# Substitutions in a minibinder against a Rhodobacterales lysozyme inhibitor

An arginine sits in a loop beside the largely uncharged strands of this site on a Rhodobacterales lysozyme inhibitor. All structures and binding effects described here were predicted by computation, not measured.

Target sequence: MKYALTLLTLAGTPAVAQTLDLACTGTAPDWSLTLNGETVEFDYRRTSDLTLMLDTPAVGEAAPRALTLIGRGDSAILILEKTDACRFGTDAGGYDAMVLTQRGETPVLLTGCCLS

Starting 94-residue binder: SKKKKKKKEALKDHLDFLAKNAKDFYKKYPDPNSSENILFRILIGHNLIAAAKFAKKNKDKELKKLAKDAIKEFKKADKSDDFKDFLKKILKDL

The two are predicted to dock like this:
Amino acid sequence: MKYALTLLTLAGTPAVAQTLDLACTGTAPDWSLTLNGETVEFDYRRTSDLTLMLDTPAVGEAAPRALTLIGRGDSAILILEKTDACRFGTDAGGYDAMVLTQRGETPVLLTGCCLS
Amino acid sequence: SKKKKKKKEALKDHLDFLAKNAKDFYKKYPDPNSSENILFRILIGHNLIAAAKFAKKNKDKELKKLAKDAIKEFKKADKSDDFKDFLKKILKDL
Repeated sequence: MKYALTLLTLAGTPAVAQTLDLACTGTAPDWSLTLNGETVEFDYRRTSDLTLMLDTPAVGEAAPRALTLIGRGDSAILILEKTDACRFGTDAGGYDAMVLTQRGETPVLLTGCCLS
Repeated sequence: SKKKKKKKEALKDHLDFLAKNAKDFYKKYPDPNSSENILFRILIGHNLIAAAKFAKKNKDKELKKLAKDAIKEFKKADKSDDFKDFLKKILKDL
């Protein structure tokens, strides 16, 4: 037996460390969101600075995924699904996007498209 | 670091906001099967998971205490059995 010891280094945890830069938009209502690294700018009725805190893949699938975005006065959950043709717009590729956010009163679910 | 401090302050401020407003929100939307009640519980749950992970990773006693205090307010306000079990689990992991 040539290798009695196999040194398997656990190089940290998976998927959460991956970088994804996105520009997202939607209409009716109008909203936009950018993700650069962990920094998020979210514009829906006002502009909020958010930070990516969690990246949760679908159970049994690497996509879709839920990104948990948290700021001082706001939070959102961005759900992404890679697509050849966005369902909520005219983009030929990128991601279908949904944003669950509260904006102070009643939770709303926004739809749109992201490009990376 | 500056990144870690920014994340901590965002988590603290948002949890404090949710905890201070949970009672009034659940009085307005008391039906655990209503869309508003369910969506609010989802937002609370995600913010708690993020805060708990951060507090554990960084051994942050201040954020740990704030999360525990917020959970007490959420438990008073929310009558869903499944959400109570989730809150108990987060509390044990803190």

Binder helix 1 lay along target Met53, Ile70 and Arg72, while helix 2 covered Leu54, Ile77 and Leu100. Each variant was made from, and compared with, the best design so far, called the template. All substitutions were in the binder.

## Helices 1 and 2 around the Arg72 loop

H14F replaced a histidine that lay against target Ile70 and Gly73 through Ser75, hydrogen-bonding to the serine. Predicted binding was weaker, and the complex could not be modelled reliably. Phenylalanine has no polar side-chain group, which may have mattered in this template.

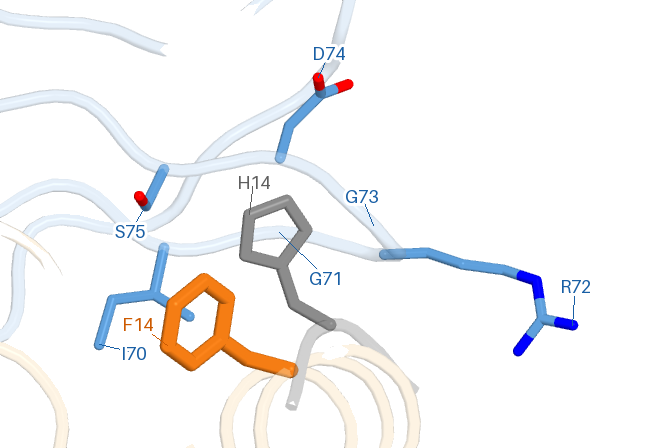
H14F near target Ile70 and Ser75, with the old side chain gray, the new one orange and target residues blue. In every panel, a dashed line is a polar contact in that particular model; a bond that most other predictions lack is treated as absent in the text.

E9A and L43Y altered Glu9, which had no steady target contact, and Leu43, which rested on target Leu100, Gln102 and Pro107. The pair was predicted to be deleterious and left the binder's placement uncertain. Tyrosine may have been too bulky, although either change could have been responsible.

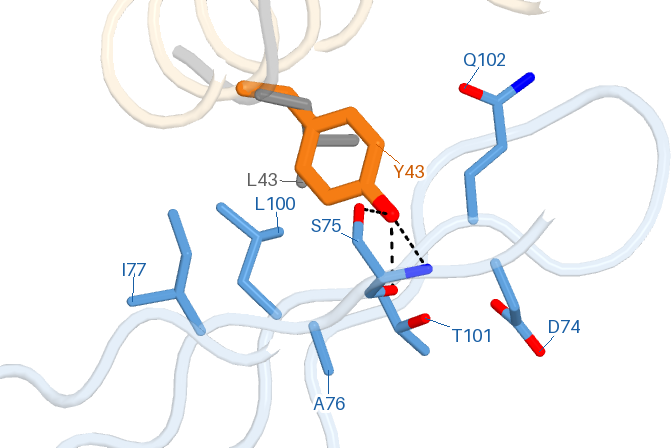
L43Y beside target Ile77, Leu100 and Gln102.

D13R with H46A replaced Asp13, salt-bridged to target Arg72, and His46, which hydrogen-bonded to target Thr68 and touched Ile77. This variant scored far below the template, with no dependable binding geometry. Charge repulsion from Arg72 and a gap left by alanine were both plausible causes.

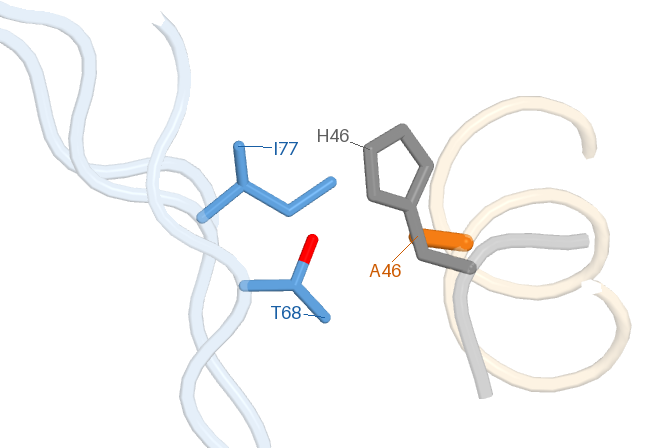
H46A with target Thr68 and Ile77.

E9Q exchanged the non-contacting glutamate for its neutral amide. Predicted binding was weaker and the pose unresolved. Contacts offered no explanation, though both variants at this position removed a negative charge that might have attracted target Arg72 from a distance.

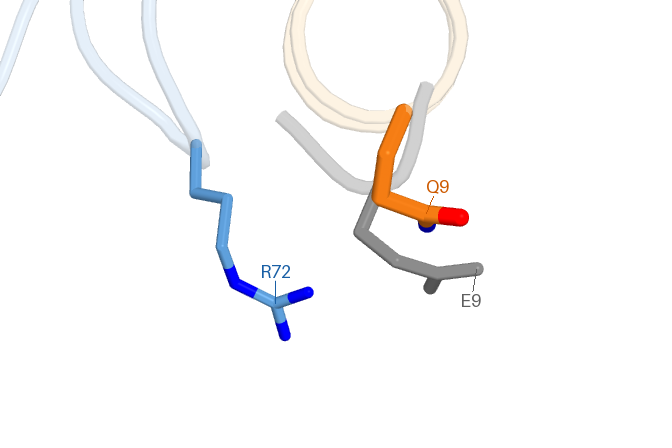
E9Q and target Arg72.

D13E lengthened the partner of target Arg72, while E36Q neutralized a glutamate that grazed target Thr106 and Pro107. Together they scored below the template and yielded no trustworthy complex. Retaining the charge at position 13 was not enough in this pairing, perhaps because side-chain length also mattered.

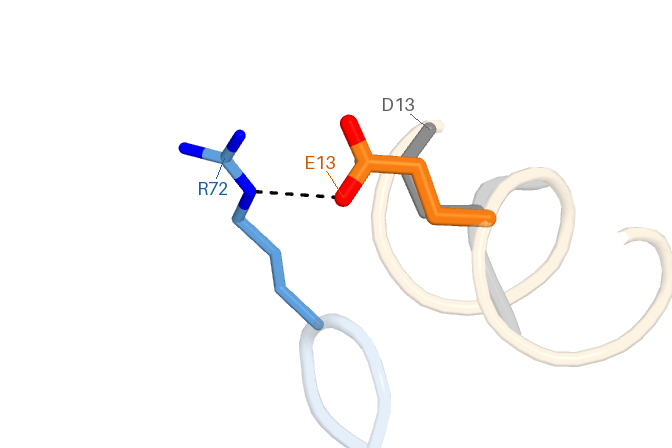
D13E beside target Arg72.

## The central strands and their flanking loops

H14Y and H46F replaced the histidines that hydrogen-bonded to target Ser75 and Thr68, respectively. Predicted binding was stronger, and this variant became the template. Tyr14 preserved the histidine's contacts, including the Ser75 bond. Phe46 gave up Thr68 and lay against target Thr56, Ala66 and Ile77. A nonpolar ring probably suited that patch, although the contributions were not separated.

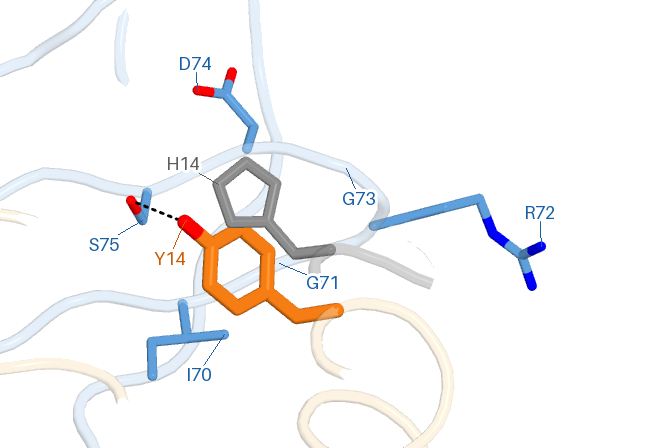
H14Y with target Ile70 and Gly73 through Ser75.

L39F and A50W enlarged Leu39, seated on target Leu100 and Pro107, and Ala50, which faced target Leu54. The combination was predicted to be strongly deleterious, and no reliable pose emerged. One or both rings may have prevented helix 2 from lying close to the strands.

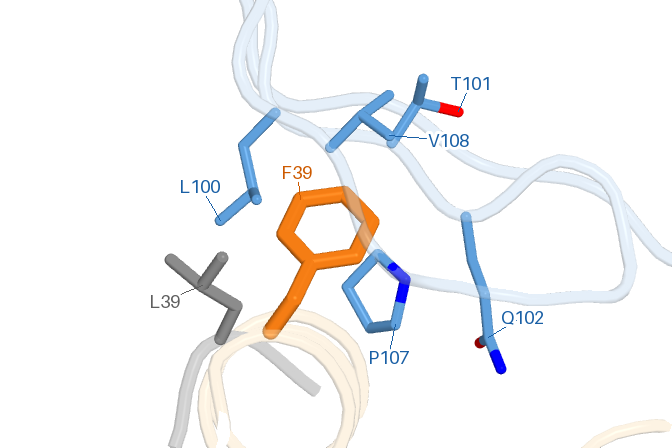
L39F, laid onto the template's pose, near target Leu100 and Pro107.

L11W and K28Y changed Leu11, which touched target Met53 and Ile70, and Lys28, at the fringe of target Glu105. Their predicted effect was neutral, so the template stayed. Trp11 kept the same partners and Tyr28 leaned on Glu105, but Tyr14 and Leu43 lost some packing, possibly offsetting any gain.

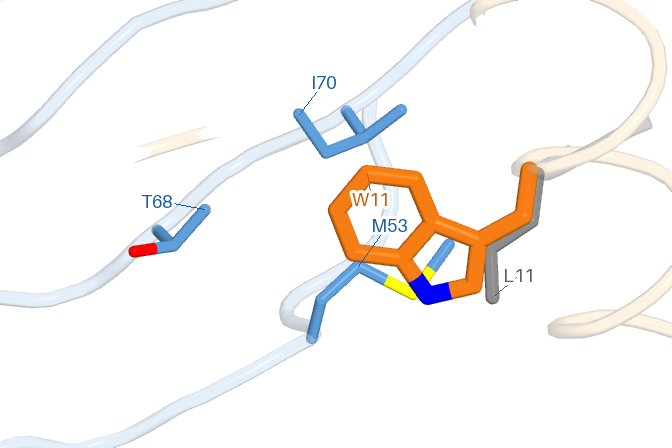
L11W with target Met53, Thr68 and Ile70.

F17N and N21R replaced Phe17, which rested on target Gly73, and Asn21, which had no consistent partner. The variant scored above the template and replaced it. Asn17 made no steady contact, whereas Arg21 hydrogen-bonded to target Gln102. Binder Phe40 gained target Pro107, and Tyr14 lost its Ser75 bond. Arginine's long reach to a polar loop may have helped, though it was not tested alone.

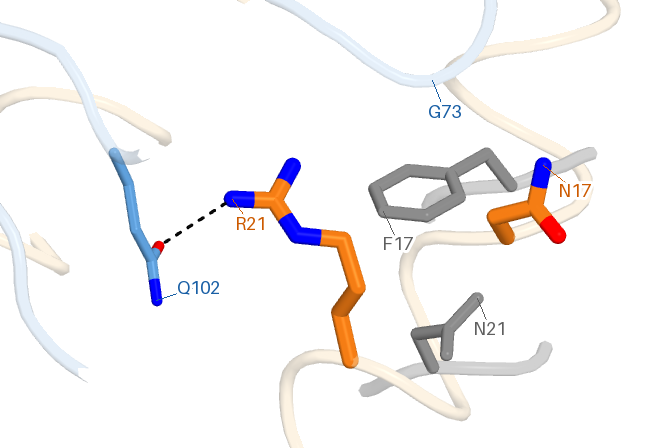
N21R and F17N with target Gln102 and Gly73.

A10I enlarged an alanine that only brushed target Met53, Ile70 and Gly71, and E36A trimmed a glutamate lying on target Thr106. The pair was predicted to be beneficial and was carried forward. Ile10 now packed against Met53, Ile70 and Gly71, and Ala36 retained Thr106, while Leu11, Asp13 and Tyr14 shed some packing. Isoleucine plausibly filled spare hydrophobic space, but removing an acid near target Glu105 could also have contributed.

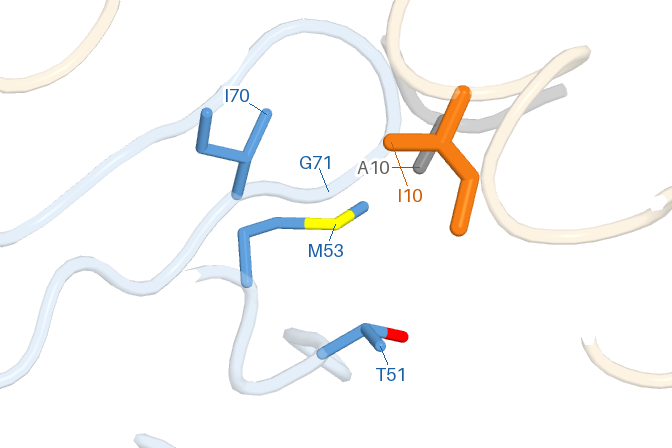
A10I among target Thr51, Met53, Ile70 and Gly71.

F25Y added a hydroxyl to the ring resting on target Pro107. Predicted binding was essentially unchanged, and the substitution was not kept. Tyr25 still met the proline, and binder Tyr29 gained packing on target Glu105. The hydroxyl found no evident hydrogen-bond partner, suggesting that the ring supplied the useful contact.

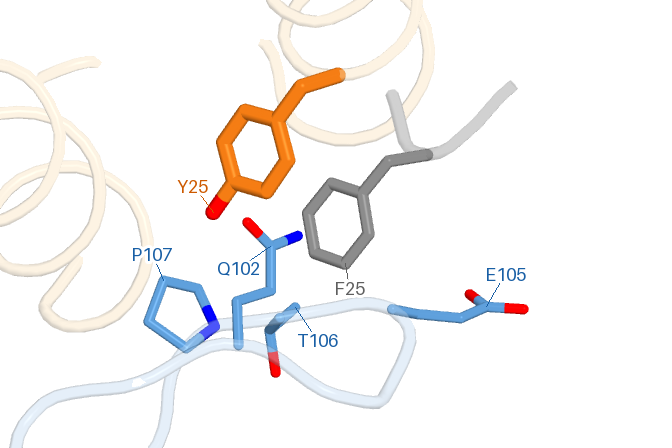
F25Y near target Gln102, Glu105 and Pro107.

L43V shortened a leucine now nestled among target Ala76, Ile77, Leu100 and Thr101. The variant scored far below the template. Val43 reached only Leu100, and binder Tyr29, Ala36 and Phe40 lost contacts along the target's Glu105–Pro107 loop. With the earlier tyrosine variant, this suggested a site closely matched to leucine's size and shape.

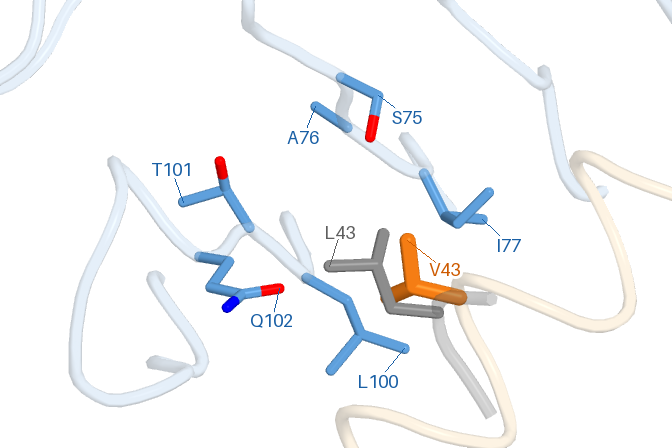
L43V with target Ala76, Ile77, Leu100 and Thr101.

Y14F removed the hydroxyl from a tyrosine that by now touched only target Ile70. Predicted binding was stronger, making this the new template. Phe14 had no steady target contact, but Asp13 hydrogen-bonded to the backbone of target Gly73, Leu43 gained Ser75 and Tyr29 packed on Glu105. The benefit therefore appeared indirect. Phenylalanine had been predicted to be deleterious here in the starting design; the difference may have been that it then displaced a hydrogen bond to Ser75, which this template had already lost.

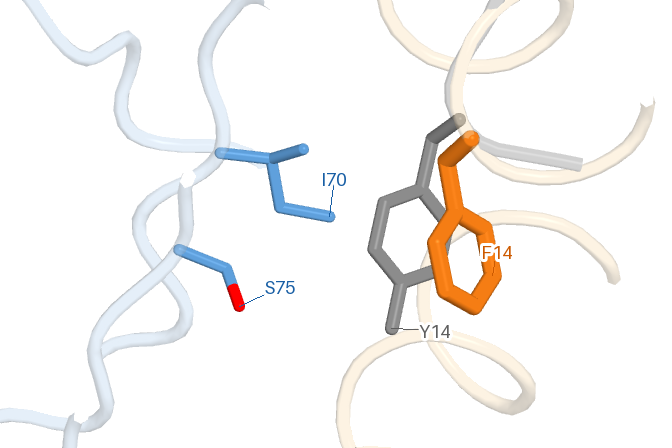
Y14F near target Ile70 and Ser75.

## The rim of the interface and beyond

L11F and D82E changed Leu11, which lay on target Met53, and Asp82, a helix 4 residue without target contacts. The pair was predicted to be deleterious and was set aside. Phe11 added Ile70, Glu82 stayed out of contact, and salt bridges formed from Lys3 to target Glu38 and Asp13 to target Arg72. However, Asp13 lost Gly73 and Tyr29 lost Glu105. As with tryptophan, a ring here may have shifted neighbouring contacts without a net gain.

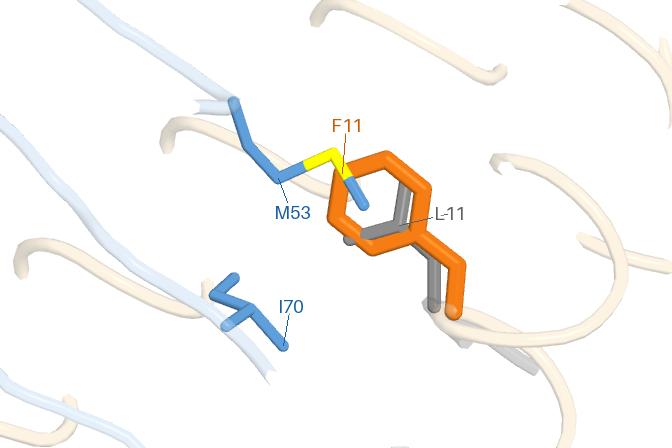
L11F with target Met53 and Ile70.

F40Y and E73I replaced Phe40, packed against target Gln102 and Pro107, and binder Glu73, which made no steady contact from helix 3. The variant scored about level with the template and was not adopted. Tyr40 kept both partners, and Ile73 found none. Asp13 traded target Gly73 for Arg72 and Arg21 lost Gln102, among other shifts that may have cancelled out.

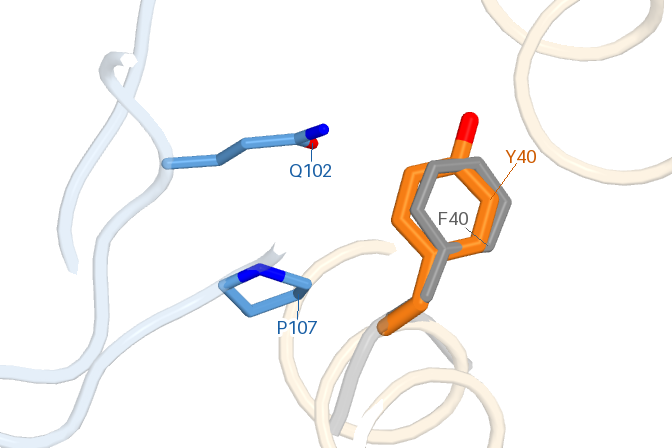
F40Y beside target Gln102 and Pro107.

S1N and S80N replaced loop serines that had no lasting contact with the target. Predicted binding was weaker, and the template was retained. Neither asparagine engaged the target and binder Phe46 gained Thr56, so the contacts did not explain the decline.

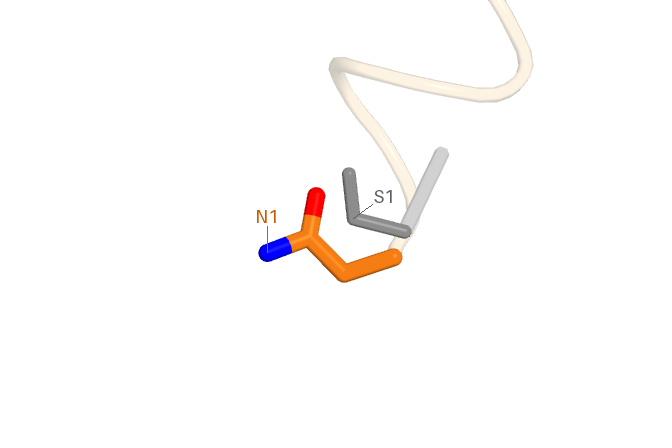
S1N, with no target residue close enough to be drawn.

## The interface as a whole

The best design carried A10I, H14F, F17N, N21R, E36A and H46F. It scored far above the starting binder, with a confidently predicted interface.

Final sequence: SKKKKKKKEILKDFLDNLAKRAKDFYKKYPDPNSSANILFRILIGFNLIAAAKFAKKNKDKELKKLAKDAIKEFKKADKSDDFKDFLKKILKDL

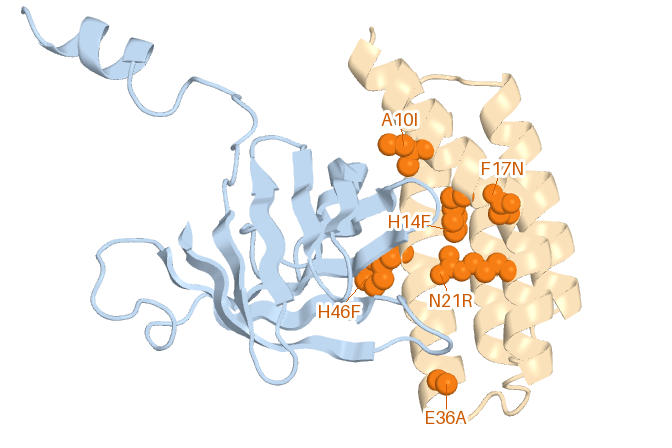
The final complex, with the target pale blue, the binder pale orange and side chains that differ from the start as orange spheres.

The predictions favored a closely fitted hydrophobic core. Leucine at binder position 43, over target Ile77 and Leu100, had the clearest support. Isoleucine at 10 against target Met53 and Ile70, and phenylalanine at 46 against Ala66 and Ile77, each arrived in a favorable pair. Position 14 favored phenylalanine over tyrosine once its Ser75 bond was gone, and rings at 25 and 40 covered target Pro107 with or without a hydroxyl.

Polar contacts bordered this core: binder Lys7 with target Glu38, Asp13 with the Gly73 backbone, Arg21 with Gln102, Lys28 and Tyr29 with Glu105, and Asn47 with Ser75. The predictions argued against shortening Leu43 or neutralizing Glu9. On evidence from paired substitutions only, they also disfavored replacing Asp13 and placing aromatic rings at 39, 43 or 50, while extra bulk at 11 brought no gain.